Researcher: How can a small protein grip nonpolar helices bordered by charged side chains and a loop? That is the problem posed by this winged helix-turn-helix transcriptional regulator from Acidobacteriota.

The target sequence is: MAKRRIDGGARLGALVEAAKGLAHPARLRLLGMLATGELCVCQMTAVIGLAPSTVSRHLSVLARGGLVAERKEGKLVFYRLNEEGIAADLLAALVGELATDATAKADRAEIVRLRRIPVATLCAADLDLVAIGVRRPSAAPRPTAGA

The starting 94-residue minibinder is: SLLHAGDKIDFEKFKFLMHRILRAYLKWLRENGEDDEEDMDEEEAEEEDDRIAEILILYLRRFFYKAAKKNKGSKTITAKQFLSIVELFMRDPN

This is the structural model for those sequences.
Amino acid sequence: MAKRRIDGGARLGALVEAAKGLAHPARLRLLGMLATGELCVCQMTAVIGLAPSTVSRHLSVLARGGLVAERKEGKLVFYRLNEEGIAADLLAALVGELATDATAKADRAEIVRLRRIPVATLCAADLDLVAIGVRRPSAAPRPTAGA
Amino acid sequence: SLLHAGDKIDFEKFKFLMHRILRAYLKWLRENGEDDEEDMDEEEAEEEDDRIAEILILYLRRFFYKAAKKNKGSKTITAKQFLSIVELFMRDPN
């Protein structure tokens, strides 16, 4: 079987891995938050309403897909969008749909509020941020942790 | 058969044909890849593959319209152009 030539376009395997990262509503929400700039895992956890381990797993899937880059600073783990490459090109194809989504807008507003809190203080809090009034309750039930 | 020589393929037909091809490829990758998602049942895996295929088709949209441009504003591509896009992105896995 003869091999096909690649004309310098994106490799399908790399595209598939990026698309796997994009193929989940929670991961799209995380990417929408990260469009505002680099964030700590705890900041995203506070907004999304999922268990911290679930958020970390989603971020790992996004990193494997080339959509985000991890940076550690002591005990704090930060993520930022990759802005170049095939994964960024794929994400750009979805930007229009994300920009008009009401949940995405609400997530960004909550992130703006949370950025006023020093990250070390927020990440040291071992509390339900909805219960203490730092985050507004969502309109829909949150997924149960540990499902 | 859904594709004949001489067919003019608009973007809706392109999506339909590519969706079938990509779903078959994604299933093959899942069955032959080293990423083990043993926790996902078959229905969940099929739903994920469907979403992945839809996302990939959005990326491939630009290749469709780039090819269609060569046909003097028809917003369609030929079967040969379609197969060239498939060949470019559907390399033999091994």
């Amino acid at each position: 079987m003869a091999k096909r030539r690649i004309d310098g376009g994106a490799r399908l395997g790399a595209l598939v891995e990026a698309a796997k990262g994009l193929a989940h509503p929670a991961r799209l929400r995380l990417l929408g938050m990260l469009a505002t700039g680099e964030l700590c895992v705890c900041q995203m956890t506070a907004v999304i309403g999922l268990a911290p381990s679930t958020v970390s797993r989603h971020l790992s899937v996004l990193a494997r897909g080339g959509l985000v880059a991890e940076r550690k600073e002591g005990k704090l783990v930060f993520y930022r969008l990759n802005e170049e490459g095939i994964a960024a090109d794929l994400l750009a194809a979805l930007v229009g749909e994300l920009a008009t989504d009401a949940t995405a807008k609400a997530d960004r507003a909550e992130i703006v509020r949370l950025r006023r809190i020093p990250v070390a203080t927020l990440c040291a809090a071992d509390l339900d941020l909805v219960a203490i009034g730092v985050r507004r309750p969502s309109a829909a039930p949150r997924p149960t942790a540990g499902a | 058969s859904l594709l004949h020589a001489g067919d003019k393929i608009d973007f809706e037909k392109f999506k339909f044909l590519m969706h079938r091809i990509l779903r078959a490829y994604l299933k093959w990758l899942r069955e032959n890849g080293e990423d083990d998602e043993e926790d996902m049942d078959e229905e969940e895996a099929e739903e994920e593959d469907d979403r992945i295929a839809e996302i990939l088709i959005l990326y491939l949209r630009r290749f469709f319209y780039k090819a269609a441009k060569k046909n003097k504003g028809s917003k369609t591509i030929t079967a040969k152009q379609f197969l060239s896009i498939v060949e470019l992105f559907m390399r033999d896995p091994n």

Modeller: All structures and outcomes here are computed predictions, with no experimental check. Initially, the binder's second helix lies against target Leu15, Ala19, Leu22, Ala23 and Leu90, while its other helices reach Leu12 and Val16. Mutations are always in the binder, and each step is compared with the parent sequence, the best so far.

Researcher: What does Met90→Asn + Arg91→Ser do? Met90 rests on target Leu12, and Arg91 has no steady partner.

Modeller: The pair is computed to be favorable and is kept. Asn90 makes no lasting contact, Ser91 grazes target Ala10, and binder Phe89 now reaches Leu12, perhaps replacing the methionine.

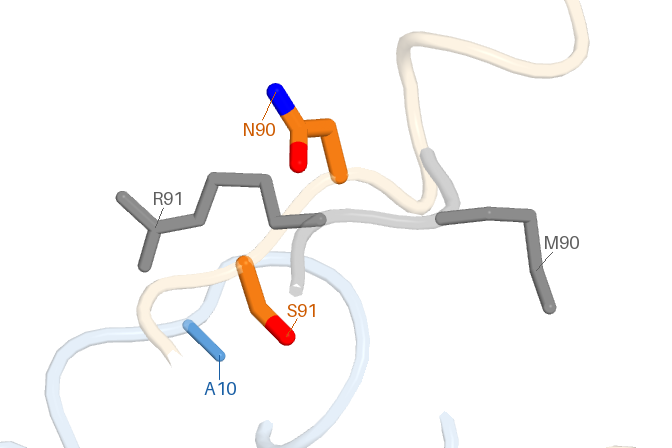
Met90→Asn and Arg91→Ser near target Ala10, with the old binder overlaid on the new pose, old side chains gray, new ones orange and target residues blue. Only one of the repeated predictions is pictured each time, with dashes for its possible hydrogen bonds; the text counts only contacts that most of the models share.

Researcher: And Glu46→Asp + Ile52→Ala + Ile55→Thr? Glu46 is free of the target, Ile52 touches its Ala19 and Lys20, and Ile55 its Ala19, Leu22, Ala23 and Leu90.

Modeller: That is computed to be strongly unfavorable, so the parent sequence stays. No reliable pose emerges. Shrinking one isoleucine and making the other polar probably strips the nonpolar face.

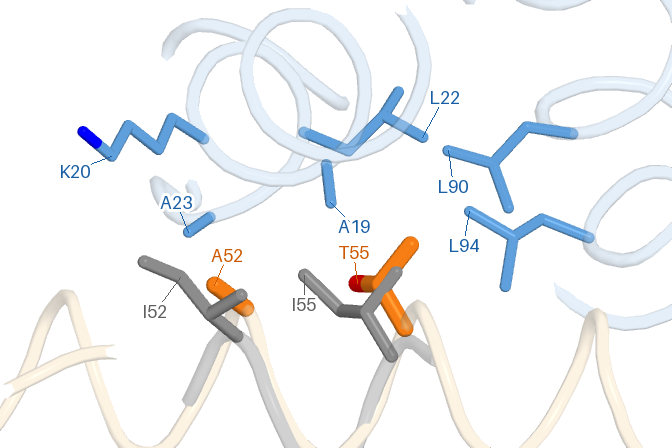
Ile52→Ala and Ile55→Thr by target Ala19, Lys20, Leu22 and Ala23.

Researcher: What about Ala24→Pro, at a first-helix position with no target contact?

Modeller: It is computed to be favorable and carries forward. Proline makes no contact either, but binder Tyr25 gains target Ile6, and binder Arg61 forms a salt bridge with target Glu97. Proline may reshape the helix and reposition its neighbor.

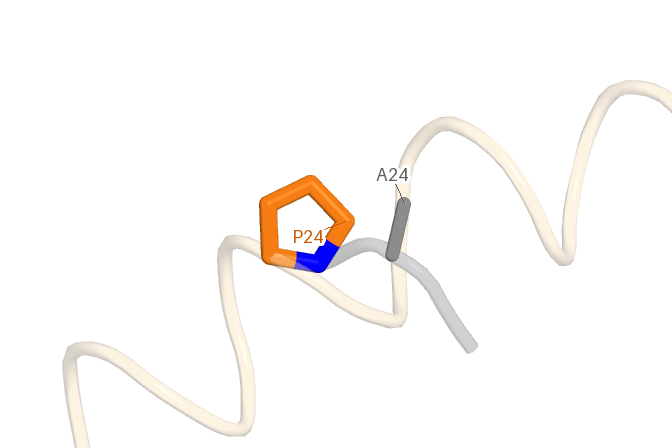
Ala24→Pro, with no target residue close enough to draw.

Researcher: Ala68→Leu + Asn90→Gln? Ala68 has no partner, while Asn90 now touches target Asp7 and hydrogen-bonds to its backbone.

Modeller: Computed to be unfavorable, this pair is dropped. Neither new residue holds the target, and the Arg61 bridge and binder Tyr25's contact with target Gly8 disappear. Glutamine may be too long for that backbone bond.

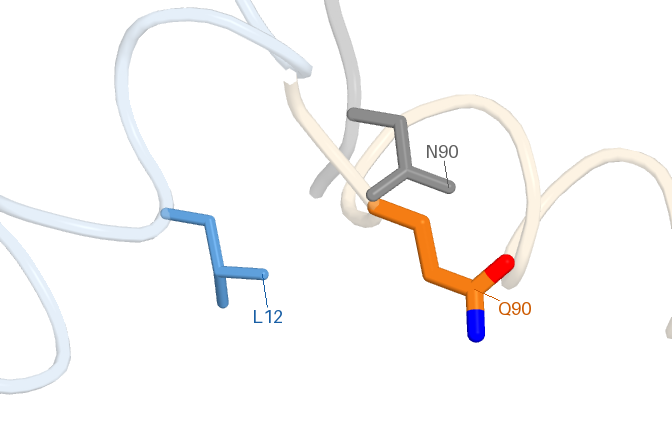
Asn90→Gln near target Leu12, with the old binder overlaid on the new pose.

Researcher: How does Ser1→Glu + Leu26→Phe + Leu83→Ile fare? Ser1 is unengaged, Leu26 meets target Val16, and Leu83 meets target Arg4.

Modeller: The set is computed to be unfavorable and is discarded. Phe26 retains Val16, but Ile83 lets go of Arg4, and Tyr25 again loses Gly8. A looser hold on the target's N-terminal loop could be responsible.

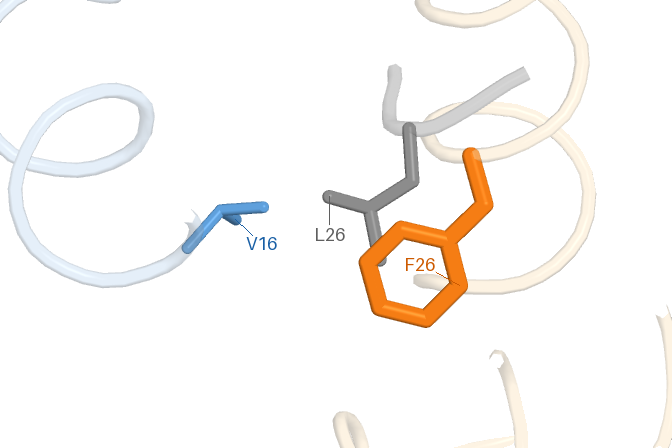
Leu26→Phe beside target Val16.

Researcher: Consider Asp35→Leu + Ile55→Phe. Asp35 pairs with target Lys20, near the like-charged Glu17, and Ile55 sits in its nonpolar patch.

Modeller: The change is computed to be highly unfavorable and is not kept. The binder has no dependable placement. The ring may crowd the patch, and leucine cannot form the salt bridge.

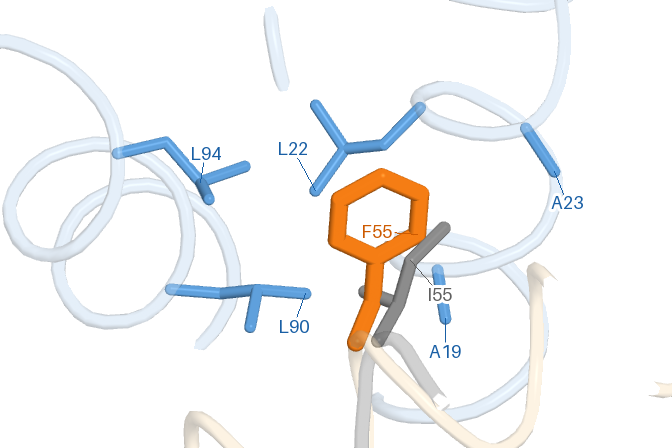
Ile55→Phe among target Ala19, Leu22, Ala23, Leu90 and Leu94.

Researcher: Ser1→Arg + Tyr59→Phe? Ser1 has no partner; Tyr59 lies on target Leu15 and Leu90 and hydrogen-bonds to Arg11.

Modeller: These are computed to be unfavorable, leaving the parent sequence in place. Phe59 keeps both leucines and touches target Asp89, but the Arg11 bond and the Arg61 bridge go. The hydroxyl may help at this polar edge.

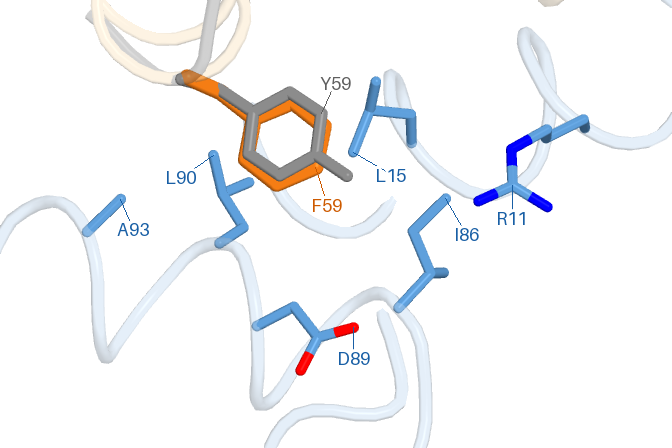
Tyr59→Phe near target Arg11, Leu15, Asp89 and Leu90.

Researcher: What of Glu48→Phe + Ile52→Val? Glu48 makes no steady contact, and Ile52 covers target Ala19 and Lys20.

Modeller: Together they are computed to be favorable, and both are retained. Val52 preserves those contacts, while Phe48 settles on target Lys20 and Ala23. A ring against alanine and lysine's hydrocarbon stem plausibly extends the buried surface.

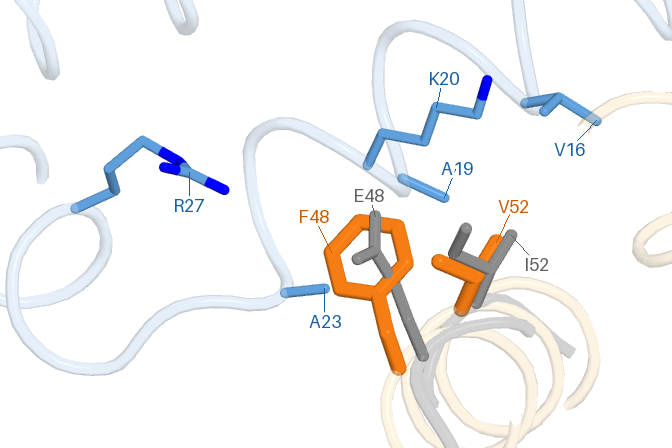
Glu48→Phe and Ile52→Val by target Ala19, Lys20 and Ala23.

Researcher: Then Phe48→Val + Tyr59→Phe? Phe48 has those contacts, and Tyr59 engages target Arg11, Leu15, Asp89 and Leu90.

Modeller: This is computed to be very unfavorable and is rejected. The pose shifts, Val48 only brushes Ala23, and Phe59 adds target Ile86 but lacks the Arg11 bond. The Arg61 bridge breaks too. The larger penalty than in the previous Phe59 step suggests that bulk at 48 matters.

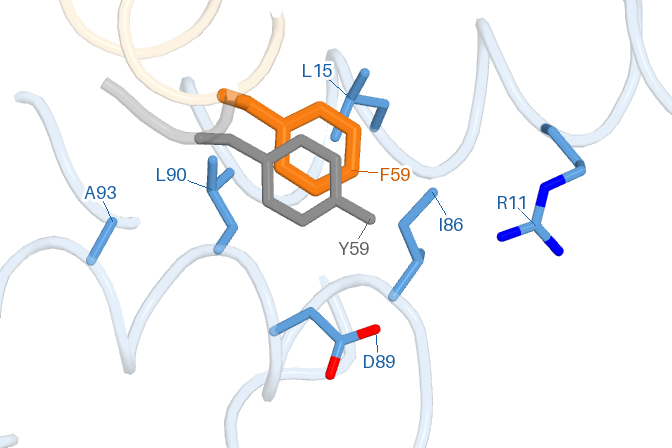
Tyr59→Phe near target Arg11, Ile86, Asp89 and Leu90.

Researcher: And Ile55→Leu + Leu88→Ile? Ile55 occupies its usual patch, and Leu88 skims target Arg11.

Modeller: The effect is computed to be roughly neutral, so the parent sequence stands. Leu55 trades target Leu90 for Leu94, and Ile88 still skims Arg11. Binder Phe89 and Ser91 gain contacts, while binder Arg51 loses its bond to the target's Ala23 backbone. An aliphatic residue of equal size seems tolerated at 55.

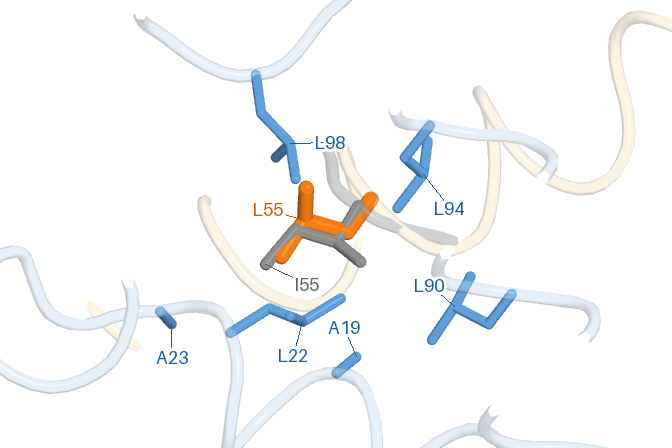
Ile55→Leu among target Ala19, Leu22, Ala23, Leu90 and Leu94.

Researcher: Ile21→Pro + Leu56→Phe? Ile21 has no target partner; Leu56 touches target Leu15, Val16 and Ala19.

Modeller: Computed to be severely unfavorable, they are abandoned. No trustworthy pose is found. Phenylalanine may not fit, or a second proline may disrupt the first helix.

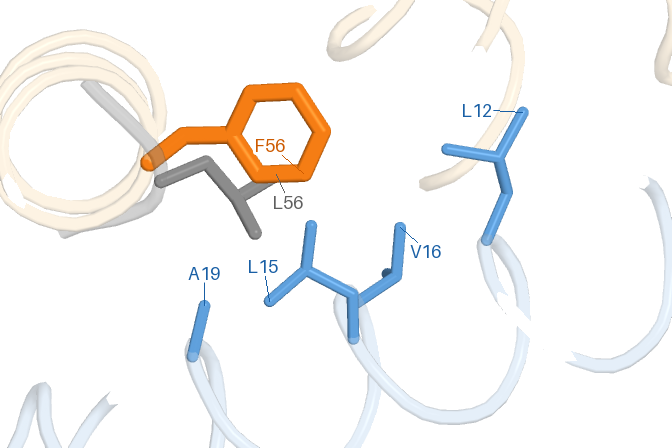
Leu56→Phe by target Leu12, Leu15, Val16 and Ala19.

Researcher: What happens with Ile21→Leu + Leu58→Ile + Leu83→Asp? Of these, only Leu58 currently touches the target, at Leu94.

Modeller: The trio is computed to be favorable and joins the parent sequence. Leu21 reaches target Arg4 and Ile6, Ile58 adds Ala93, and Asp83 forms a salt bridge with Arg4. Binder Leu3, Leu22 and Tyr25 also gain loop contacts. Holding that loop through both packing and charge probably helps, though no single mutation can be credited.

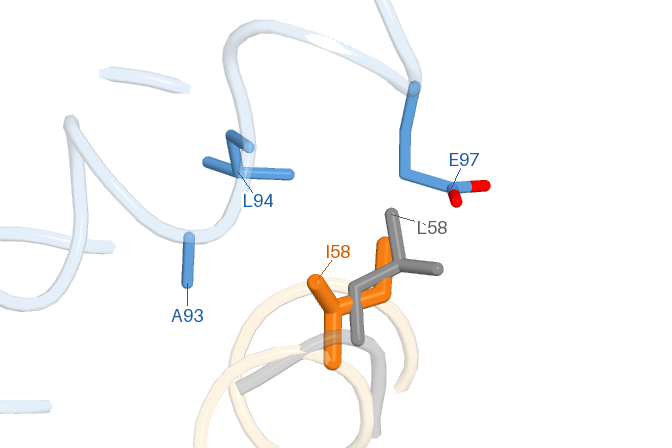
Leu58→Ile near target Ala93, Leu94 and Glu97.

Researcher: Leu29→Met + Ile55→Val + Tyr59→Arg? Leu29 touches target Val16, Ile55 fills its patch, and Tyr59 now contacts only target Leu15 and Leu90.

Modeller: That combination is computed to be strongly unfavorable and is set aside. Met29 keeps Val16, but Val55 loses Ala23 and Leu90, and binder Ile58 slips off Ala93 and Leu94. Arg59 bonds to target Asp89 and the Ile86 backbone, yet sits near the positive Arg11. Lost packing and repulsion likely outweigh the new bonds.

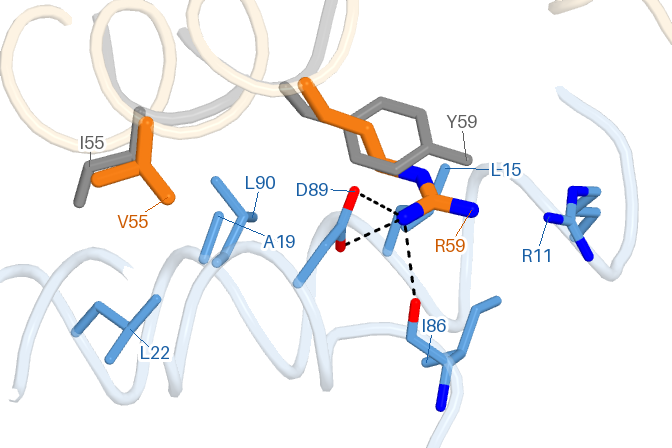
Ile55→Val and Tyr59→Arg near target Arg11, Leu22, Asp89 and Leu90.

Researcher: How about Arg61→Lys + Asp92→Glu? Arg61 bonds to target Glu97 and the Ala93 backbone, and Asp92 to the target's Ala10 backbone.

Modeller: The result is computed to be about neutral, and the parent sequence is unchanged. Both new residues disengage, and binder Leu56 and Pro93 lose target Leu12 and Arg11, respectively. The contacts don't explain the indifference, but it cautions against blaming earlier setbacks on the Arg61 bridge.

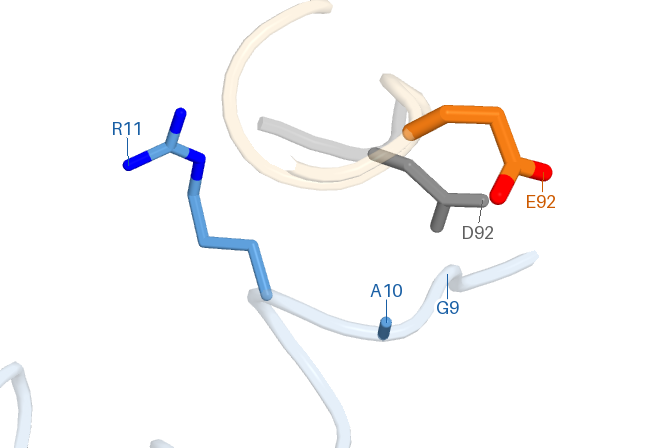
Asp92→Glu beside target Gly9, Ala10 and Arg11.

Researcher: Leu26→Phe + Tyr59→Arg + Arg61→Tyr? The old residues meet target Val16, Leu15 with Leu90, and Ala93 with Glu97, respectively.

Modeller: They are computed to be highly unfavorable and are not adopted. The pose becomes uncertain. Arg59 features in both this setback and an earlier one, so a positive charge may suit that spot poorly, but it never appears alone.

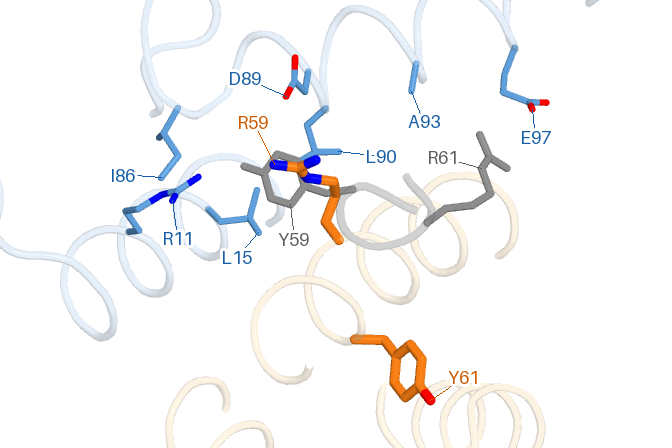
Tyr59→Arg and Arg61→Tyr near target Arg11, Asp89, Ala93 and Glu97.

Researcher: And Tyr25→Arg + Pro93→Gly? Tyr25 spans target Ile6, Asp7, Gly8 and Leu12, and Pro93 touches target Arg11.

Modeller: This pair is computed to be unfavorable and is left out. Arg25 keeps Ile6 and Asp7, adding a bond to the latter's backbone, but loses Gly8 and Leu12. Gly93 touches nothing. One hydrogen bond apparently cannot replace the packing of both rings.

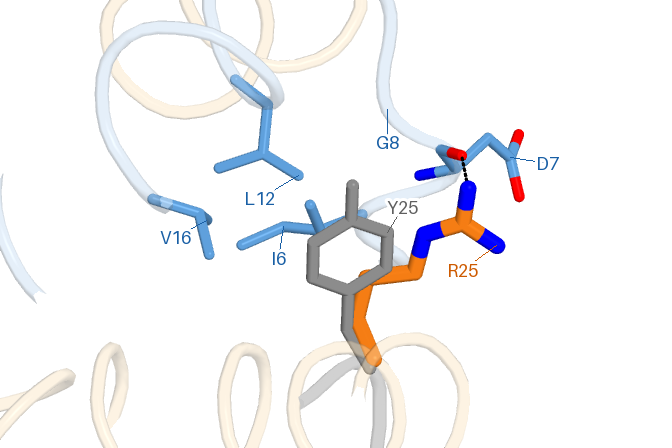
Tyr25→Arg by target Ile6, Asp7, Gly8 and Leu12.

Researcher: Which design is best overall, and what does this target want?

Modeller: The best carries Ile21→Leu + Ala24→Pro + Glu48→Phe + Ile52→Val + Leu58→Ile + Leu83→Asp + Met90→Asn + Arg91→Ser. It is computed to be far more favorable than the start, with a confidently predicted interface.

Its sequence is: SLLHAGDKIDFEKFKFLMHRLLRPYLKWLRENGEDDEEDMDEEEAEEFDDRVAEILIIYLRRFFYKAAKKNKGSKTITAKQFDSIVELFNSDPN

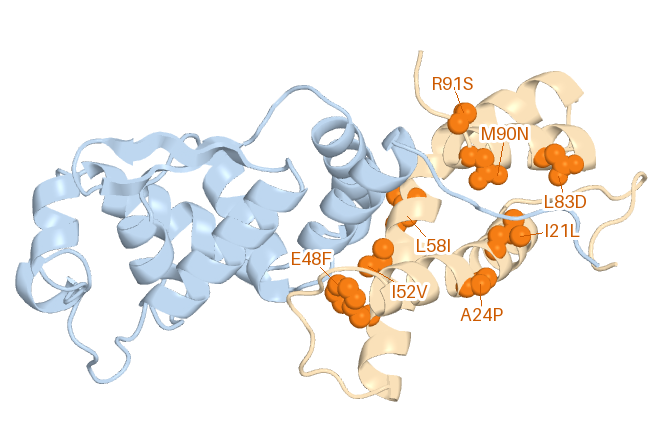
The final complex, target pale blue and binder pale orange, with side chains that differ from the start as orange spheres.

Modeller: The predictions favor an aliphatic core on the binder: Val52, isoleucine or leucine at 55, Leu56 and Ile58 against the target's nonpolar helices, with Leu26 and Leu29 on target Val16. Aromatics suit its borders, with Phe48 over target Lys20 and Ala23, Tyr59 over Leu15 and Leu90, and Tyr25 and Phe89 linking Ile6 to Leu12. The target's N-terminal loop is best met by nonpolar Leu21, acidic Asp83 opposite Arg4, and the short amide of Asn90 along its backbone.

They argue against smaller or polar residues at 55, rings at 26, 55 or 56, a small residue at 48, and replacing either interface tyrosine. Those warnings come from combined mutations, so each remains an inference.